The target is an antibiotic biosynthesis monooxygenase family protein from Cellvibrionaceae, or possibly one domain of it.

Target sequence: MIHVLIERELADGMVSTYEQLLKGALRRSFVVSGFIAGEAYSDIDNPHKRILWCKWRSLEDWQRWFHSEERDSLLRQMRPMLIGNEKITVLEH

Starting nanobody, numbered sequentially along the chain: EVQLVESGGGLVQAGESLRLSCAASGSVSNYIRMGWYRQPPGKQREGVAAIDRRGIEGYAESVKGRFAISKANAKNTVYLQMNSLRPEDTAVYYCKVALLDEDYWGQGTQVTVSS

Folding the sequences together gives this model.
């Protein structure tokens, strides 16, 4: 079991568009091998800063998803909504 | 141990509907999702739809809007309503129960859609 934290900062006016895209992506992830769960958080003091907390069964399952064409397509849609690059932290127990 | 009993497969014409069911029994109280996968002839197994304990549904893009997954809360049973079937939906359909550390699979049921 591994945890993945993904930090993103949203461009002005992109909050609802980002939330719709992310909601769809999390639901589609239900059929992705090794995906356990995902929860989205916003920073109370900076609502444009978002954190996605995911659980994956294994590092190999996360890496397969991370390098997948489906994830790449998702990020291309998401990139105009972001300031800078996402920050990814991969954690093990 | 988890046991899965699948039913509802068959032969249908394009545009028709089928409903699959899968009843899970055994040590399933801590399942995270139940769902359906399929293996088309000569292809790799692919995900179709899944539903979690809260009733949140997820679909592959190829079936979204045509297929609907549901569950019967008290029976650990999951259903797949397949509408507007196409020849490319022809596959062996497998039920899966995902637990935290492992998956359990049904034996599969054949769905054949003729043009």
């Amino acid at each position: 079991m591994i945890h993945v934290l993904i930090e993103r900062e949203l461009a002005d006016g992109m909050v609802s568009t980002y939330e719709q895209l992310l909601k769809g992506a999390l639901r589609r992830s239900f059929v992705v091998s090794g995906f356990i769960a995902g929860e989205a958080y916003s920073d109370i003091d900076n609502p444009h800063k978002r954190i996605l907390w995911c659980k994956w069964r294994s590092l190999e399952d996360w890496q397969r998803w991370f390098h997948s064409e489906e994830r790449d397509s998702l990020l291309r849609q998401m990139r105009p909504m972001l300031i800078g690059n996402e920050k990814i932290t991969v954690l093990e127990h | 141990e988890v046991q899965l009993v699948e039913s509802g497969g068959g032969l249908v014409q394009a545009g028709e509907s089928l409903r699959l069911s899968c009843a899970a029994s055994g040590s399933v109280s801590n399942y995270i999702r139940m769902g359906w996968y399929r293996q088309p002839p000569g292809k790799q197994r692919e995900g179709v739809a899944a539903i979690d304990r809260r009733g949140i549904e997820g679909y592959a893009e190829s079936v979204k809007g045509r297929f609907a997954i549901s569950k019967a809360n008290a029976k650990n049973t999951v259903y797949l309503q397949m509408n507007s079937l196409r020849p490319e939906d022809t596959a062996v359909y497998y039920c899966k129960v995902a637990l935290l550390d492992e998956d359990y699979w049904g034996q599969g049921t054949q769905v054949t859609v003729s043009s």

All structures and binding outcomes here come from computational prediction, not from measurement.

## Mutant 1: positions 50 and 58

The first mutant changes the nanobody's CDR2, with A to I at position 50 and G to L at position 58. A50 rests against target F30, while G58 grazes target R27, F30 and V31. The mutant is predicted to bind far worse than the starting design, and no reliable complex emerges. Two larger side chains may crowd this target helix.

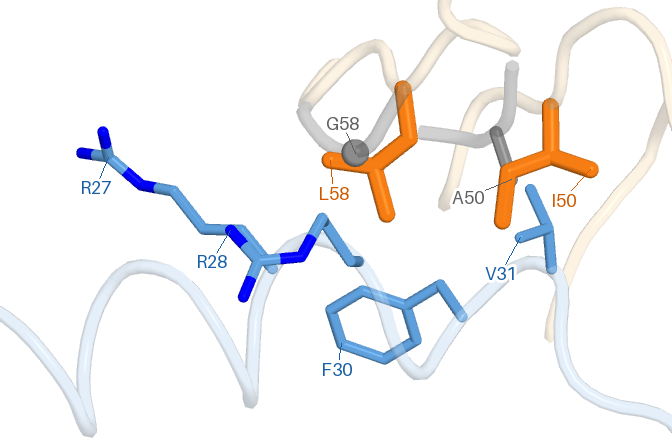
A50I and G58L near target R27, R28, F30 and V31, with old side chains gray, new ones orange and target residues blue. These views use one predicted model apiece and draw its polar contacts as dashes; the text follows the consensus of the predictions, so the two can differ.

## Mutant 2: positions 56 and 58

Again from the starting design, the substitutions are I to P at position 56 and G to V at position 58. I56 lies against target R27 and F30, with G58 nearby. The modelled interaction gets much weaker, and the binding arrangement becomes uncertain. Proline and valine both restrict the backbone, which could distort CDR2.

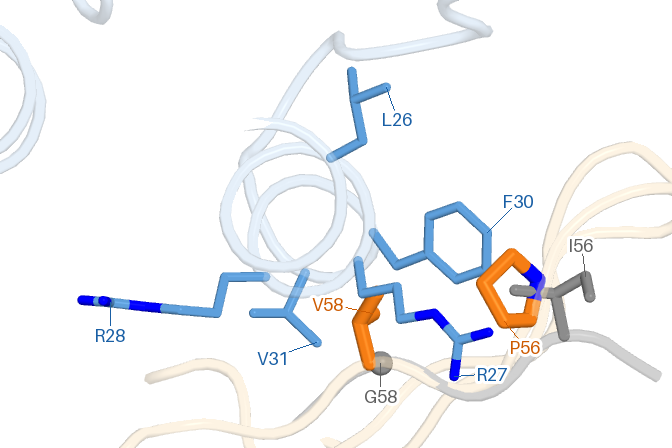
I56P and G58V, overlaid on the earlier pose, near target R27, F30 and V31.

## Mutant 3: positions 100 and 101

CDR3 receives L to E at position 100 and D to E at position 101. L100 contacts target M1 and makes a backbone hydrogen bond with target R57, which D101 only brushes. This mutant is predicted to bind better and becomes the best design so far. E100 forms a salt bridge with target K55, while E101 stays peripheral. The new charge pair is a plausible cause, although the substitutions are not tested separately.

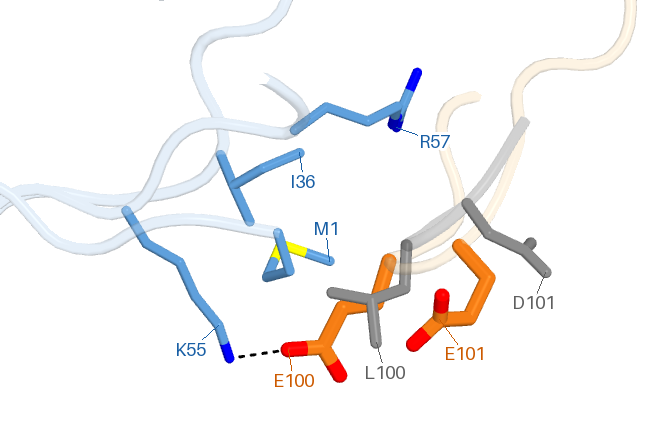
L100E and D101E with target M1, I36, K55 and R57.

## Mutant 4: positions 33 and 52

This mutant combines R to Q at position 33 in CDR1 with D to R at position 52 in CDR2. Both original residues touch target F30, and R33 also hydrogen-bonds to the backbone of target F30, F35 and I36. The modelled interaction is weaker than that of mutant 3. Of those bonds, Q33 keeps only the one to F30. R52 touches F30 and bonds to the I36 backbone, and E101 gains a backbone bond with target R57, but these apparently cannot replace the R33 network.

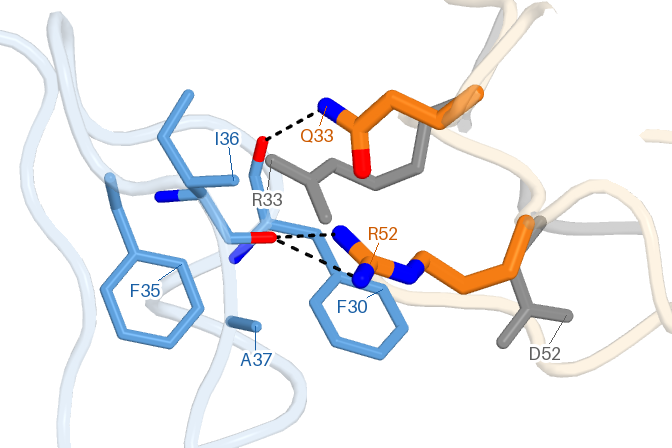
R33Q and D52R with target F30, F35, I36 and A37.

## Mutant 5: positions 101 and 103

The next substitutions are E to R at position 101 and D to E at position 103. E101 skims target R57, with which D103 forms a salt bridge. Predicted binding is worse than for mutant 3. E103 preserves the bridge, and R101 only grazes target M1 and R57. A positive charge near R57 may be unfavorable, or the longer acid may fit less well.

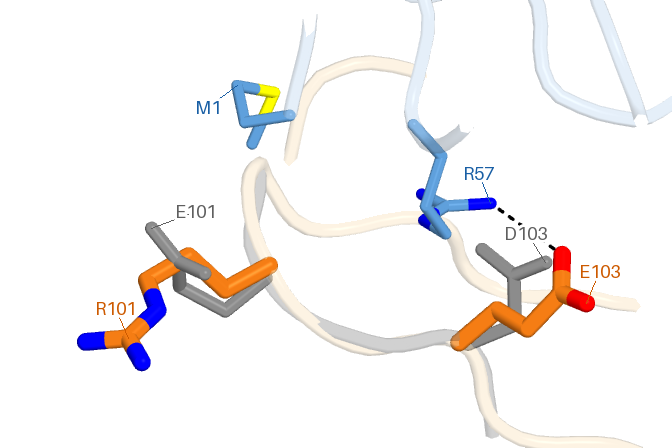
E101R and D103E beside target M1 and R57.

## Mutant 6: positions 56 and 58

Here CDR2 takes I to E at position 56 and G to A at position 58. I56 presses on target R27 and F30, whereas G58 makes only glancing contact. The modelled interaction weakens sharply, so mutant 3 stands. Yet E56 forms a salt bridge with R27, and both new residues touch F30. A charge against the aromatic ring, or the loss of glycine's flexibility, may cost more than the bridge supplies.

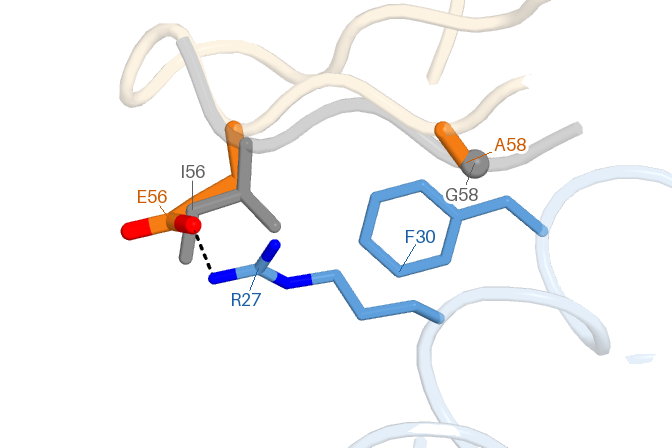
I56E and G58A with target R27 and F30.

## Mutant 7: positions 99 and 102

In CDR3, L to Y at position 99 accompanies E to A at position 102. L99 makes a backbone hydrogen bond with target R57, and E102 hardly touches that residue. The mutant is predicted to bind better, replacing mutant 3 as the best design so far. Y99 keeps the bond and A102 remains marginal, so the contacts do not explain the gain.

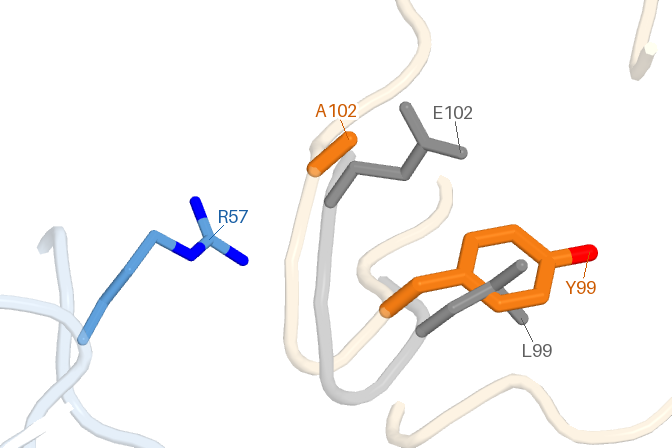
L99Y and E102A beside target R57.

## Mutant 8: positions 99 and 101

This mutant carries Y to M at position 99 and E to D at position 101. Y99 has the backbone bond with target R57, and E101 lightly touches target M1 and R57. Against mutant 7, the modelled interaction is much weaker. M99 retains the bond and D101 still brushes R57, leaving no clear reason for so large a loss.

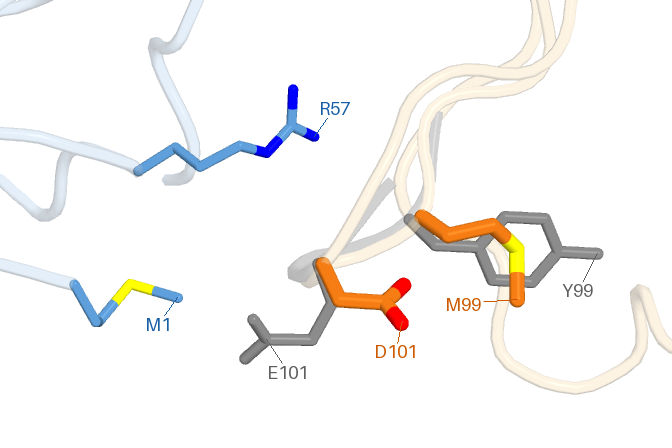
Y99M and E101D with target M1 and R57.

## Mutant 9: positions 28 and 99

V to I at position 28 in CDR1 is paired with Y to M at position 99. The nanobody's V28 has no consistent target contact, while Y99 bonds with target R57. The pair is predicted to bind worse than mutant 7. I28 also stays clear of the target and M99 keeps the backbone bond, so the cause is not apparent.

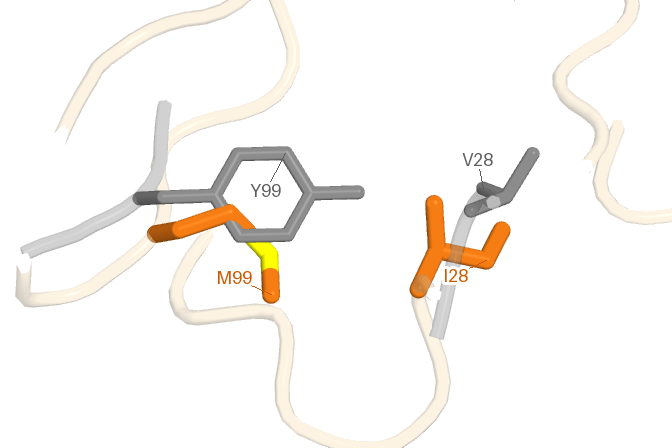
V28I and Y99M, with no target residue close enough to draw.

## Mutant 10: positions 54 and 99

R to A at position 54 in CDR2 now joins Y to M at position 99. R54 makes no lasting contact with the target, unlike Y99 with its backbone bond. Predicted binding falls far below that of mutant 7. The contacts at both positions are unchanged, which suggests an indirect effect, perhaps on loop shape.

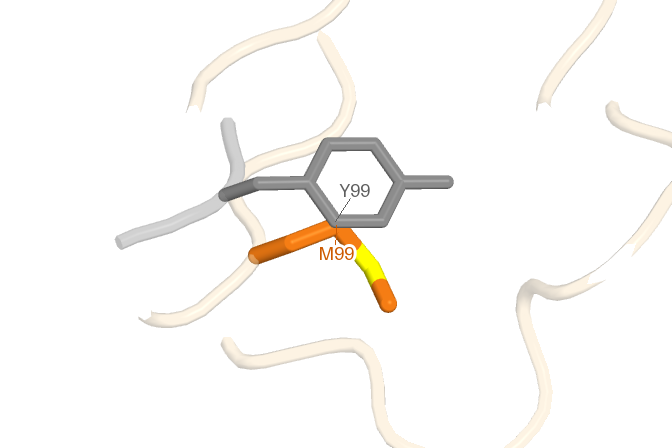
Y99M, with no target residue near enough to show.

## Mutant 11: positions 32 and 52

The substitutions are I to F at position 32 in CDR1 and D to G at position 52 in CDR2. I32 sits against target I36, and D52 against target F30. This mutant is predicted to bind much worse than mutant 7 and has no dependable bound structure. Phenylalanine may be too bulky beside I36, while glycine removes a side chain that borders F30.

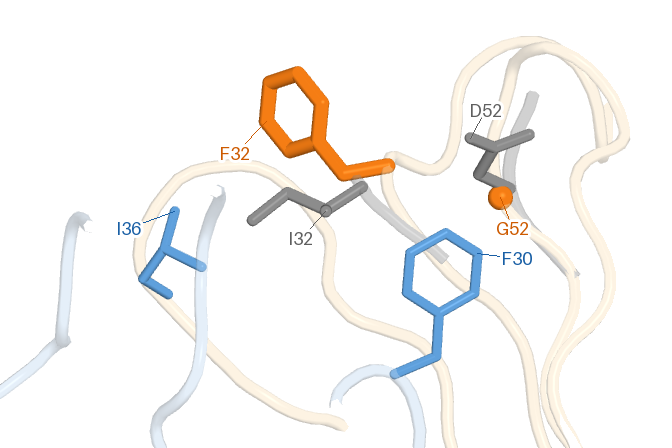
I32F and D52G, overlaid on the earlier pose, with target F30 and I36.

## Mutant 12: positions 52 and 58

CDR2 receives D to E at position 52 and G to R at position 58. D52 contacts target F30, and G58 skirts target R27, F30 and V31. The modelled interaction gets far weaker, without a credible docking arrangement, and mutant 7 is retained. Every replacement of G58 so far accompanies a large loss, suggesting little room there, though each comes with a second substitution.

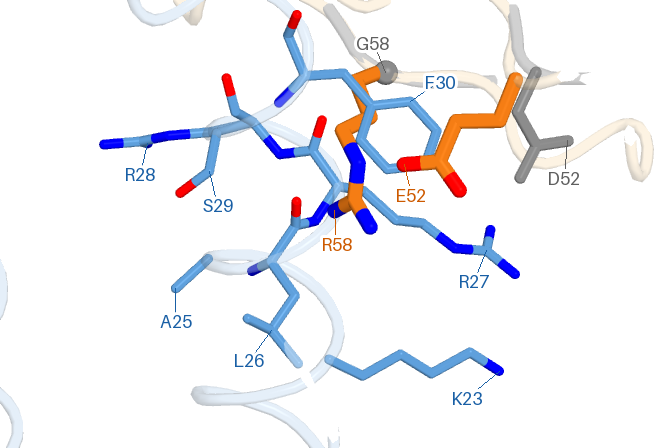
D52E and G58R, overlaid on the earlier pose, near target R27, R28 and F30.

## Mutant 13: positions 99 and 101

This mutant has Y to T at position 99 and E to D at position 101. Y99 bonds with target R57, while E101 lies at the fringe of target M1 and R57. It is predicted to bind worse than mutant 7. Both positions keep their contacts, but the nanobody's E100 no longer rests on M1, hinting at a small shift in CDR3.

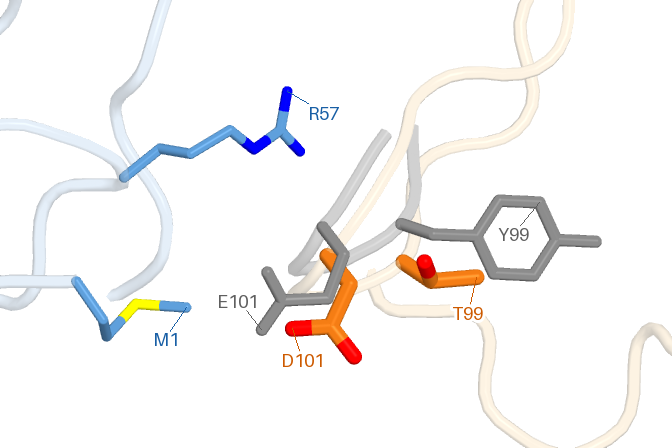
Y99T and E101D with target M1 and R57.

## Mutant 14: positions 33 and 59

R to Y at position 33 is combined with Y to R at position 59 in CDR2. R33 holds the backbone of target F30, F35 and I36, and Y59 grazes target R27 and R28. The modelled interaction is far weaker than that of mutant 7, and the complex cannot be placed reliably. Tyrosine probably cannot reproduce arginine's several hydrogen bonds, and R59 may be repelled by the two target arginines.

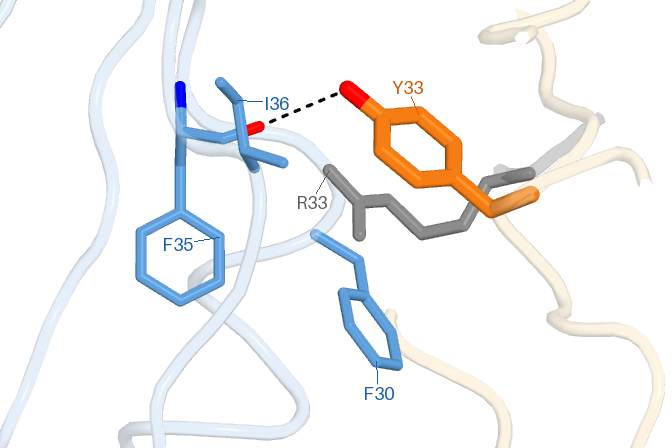
R33Y with target F30, F35 and I36.

## Mutant 15: positions 33 and 99

The substitutions here are R to K at position 33 and Y to F at position 99. R33 bonds to the target backbone and leans on target F30, while Y99 bonds with target R57. The mutant is predicted to bind far worse than mutant 7. F99 keeps its bond. K33 reaches the backbone of target F30 and F35 but not I36, and the nanobody's I32 also loses contact with I36. Positive charge alone therefore seems insufficient, perhaps because arginine's broad guanidinium group spans more acceptors.

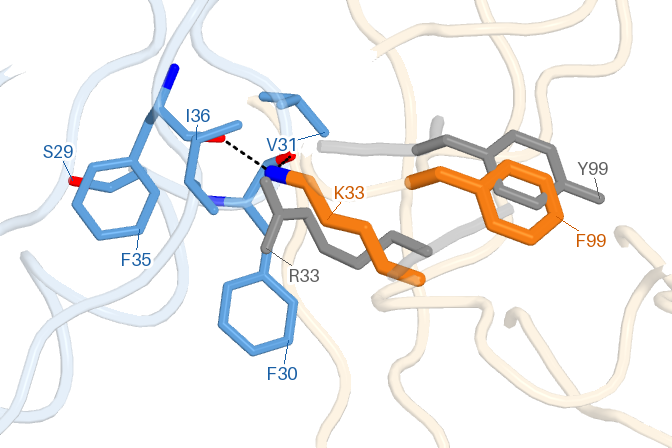
R33K and Y99F with target S29, F30, V31, F35 and I36.

## Mutant 16: positions 57 and 103

This mutant pairs E to F at position 57 in CDR2 with D to L at position 103 in CDR3. The nanobody's E57 scarcely meets target R27 and F30, whereas D103 forms a salt bridge with target R57. Relative to mutant 7, the modelled interaction weakens greatly, leaving no trustworthy pose. Leucine cannot make that bridge, and removing two acids probably suits this basic surface poorly.

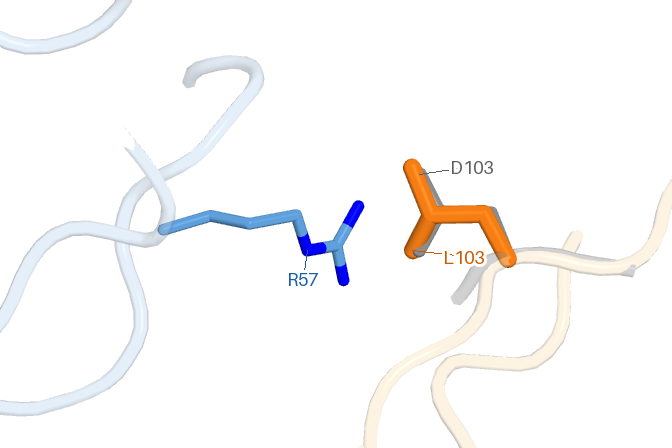
D103L, overlaid on the earlier pose, beside target R57.

## Mutant 17: positions 98 and 99

In CDR3, A to V at position 98 comes with Y to M at position 99. A98 has no regular target contact, and Y99 makes its backbone bond with target R57. The mutant is predicted to bind better than mutant 7 and becomes the best design so far. V98 brushes R57, M99 keeps the bond and A102 gains a backbone bond with R57, although I32 loses target I36 and E100 loses target M1. Since M99 accompanies losses in mutants 8 to 10, the benefit may come from V98 or from the pair reshaping the loop.

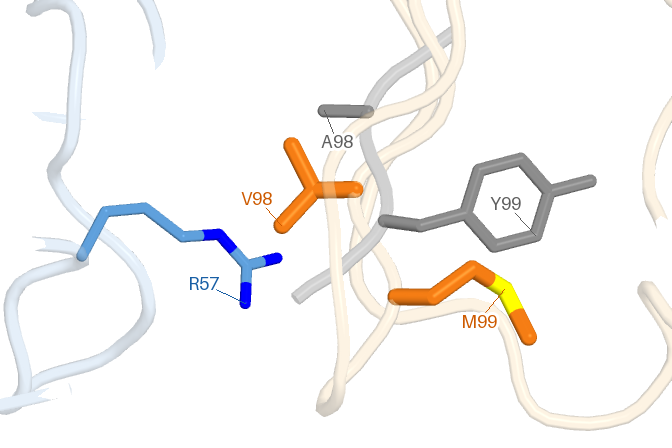
A98V and Y99M beside target R57.

## What the target asks of a binder

Mutant 17 is the best design overall and is predicted to bind far better than the starting nanobody. It differs from the start only in CDR3, at V98, M99, E100, E101 and A102.

Final sequence: EVQLVESGGGLVQAGESLRLSCAASGSVSNYIRMGWYRQPPGKQREGVAAIDRRGIEGYAESVKGRFAISKANAKNTVYLQMNSLRPEDTAVYYCKVVMEEADYWGQGTQVTVSS

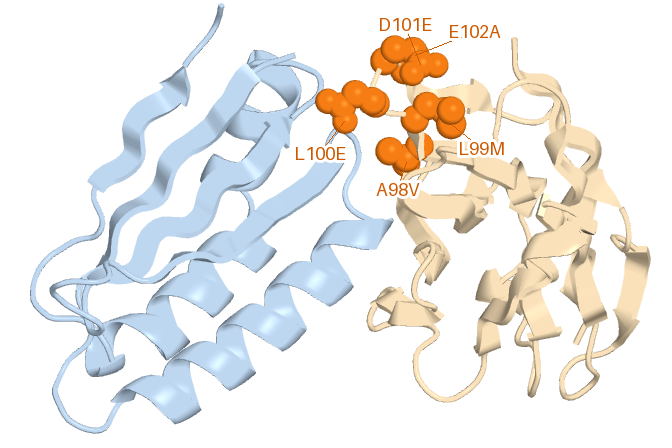
The final complex, with the target pale blue, the nanobody pale orange and side chains that differ from the start as orange spheres.

The predictions favor a binder that engages two patches. At the first, target F30 is enclosed by the nanobody's R33, A50, D52 and I56, while framework Y37 bonds to the backbone of target V31. Position 33 appears to need arginine, which in the final design bonds to the backbone of target F35 and I36. Small residues at 50 and 52, a hydrophobic one at 56 and glycine at 58 are also favored.

At the second patch, acidic side chains complement the target's charges, with E100 pairing with target K55 and D103 with target R57. The nanobody's M99, E100 and A102 also make backbone hydrogen bonds with R57. The bond at position 99 survives every side chain tried, so loop shape may matter more there than any one side-chain chemistry.

Although every substitution is tested in a pair, the predictions argue against replacing R33, adding bulk around target F30, or making CDR3 more positive or removing its salt bridges near target K55 and R57.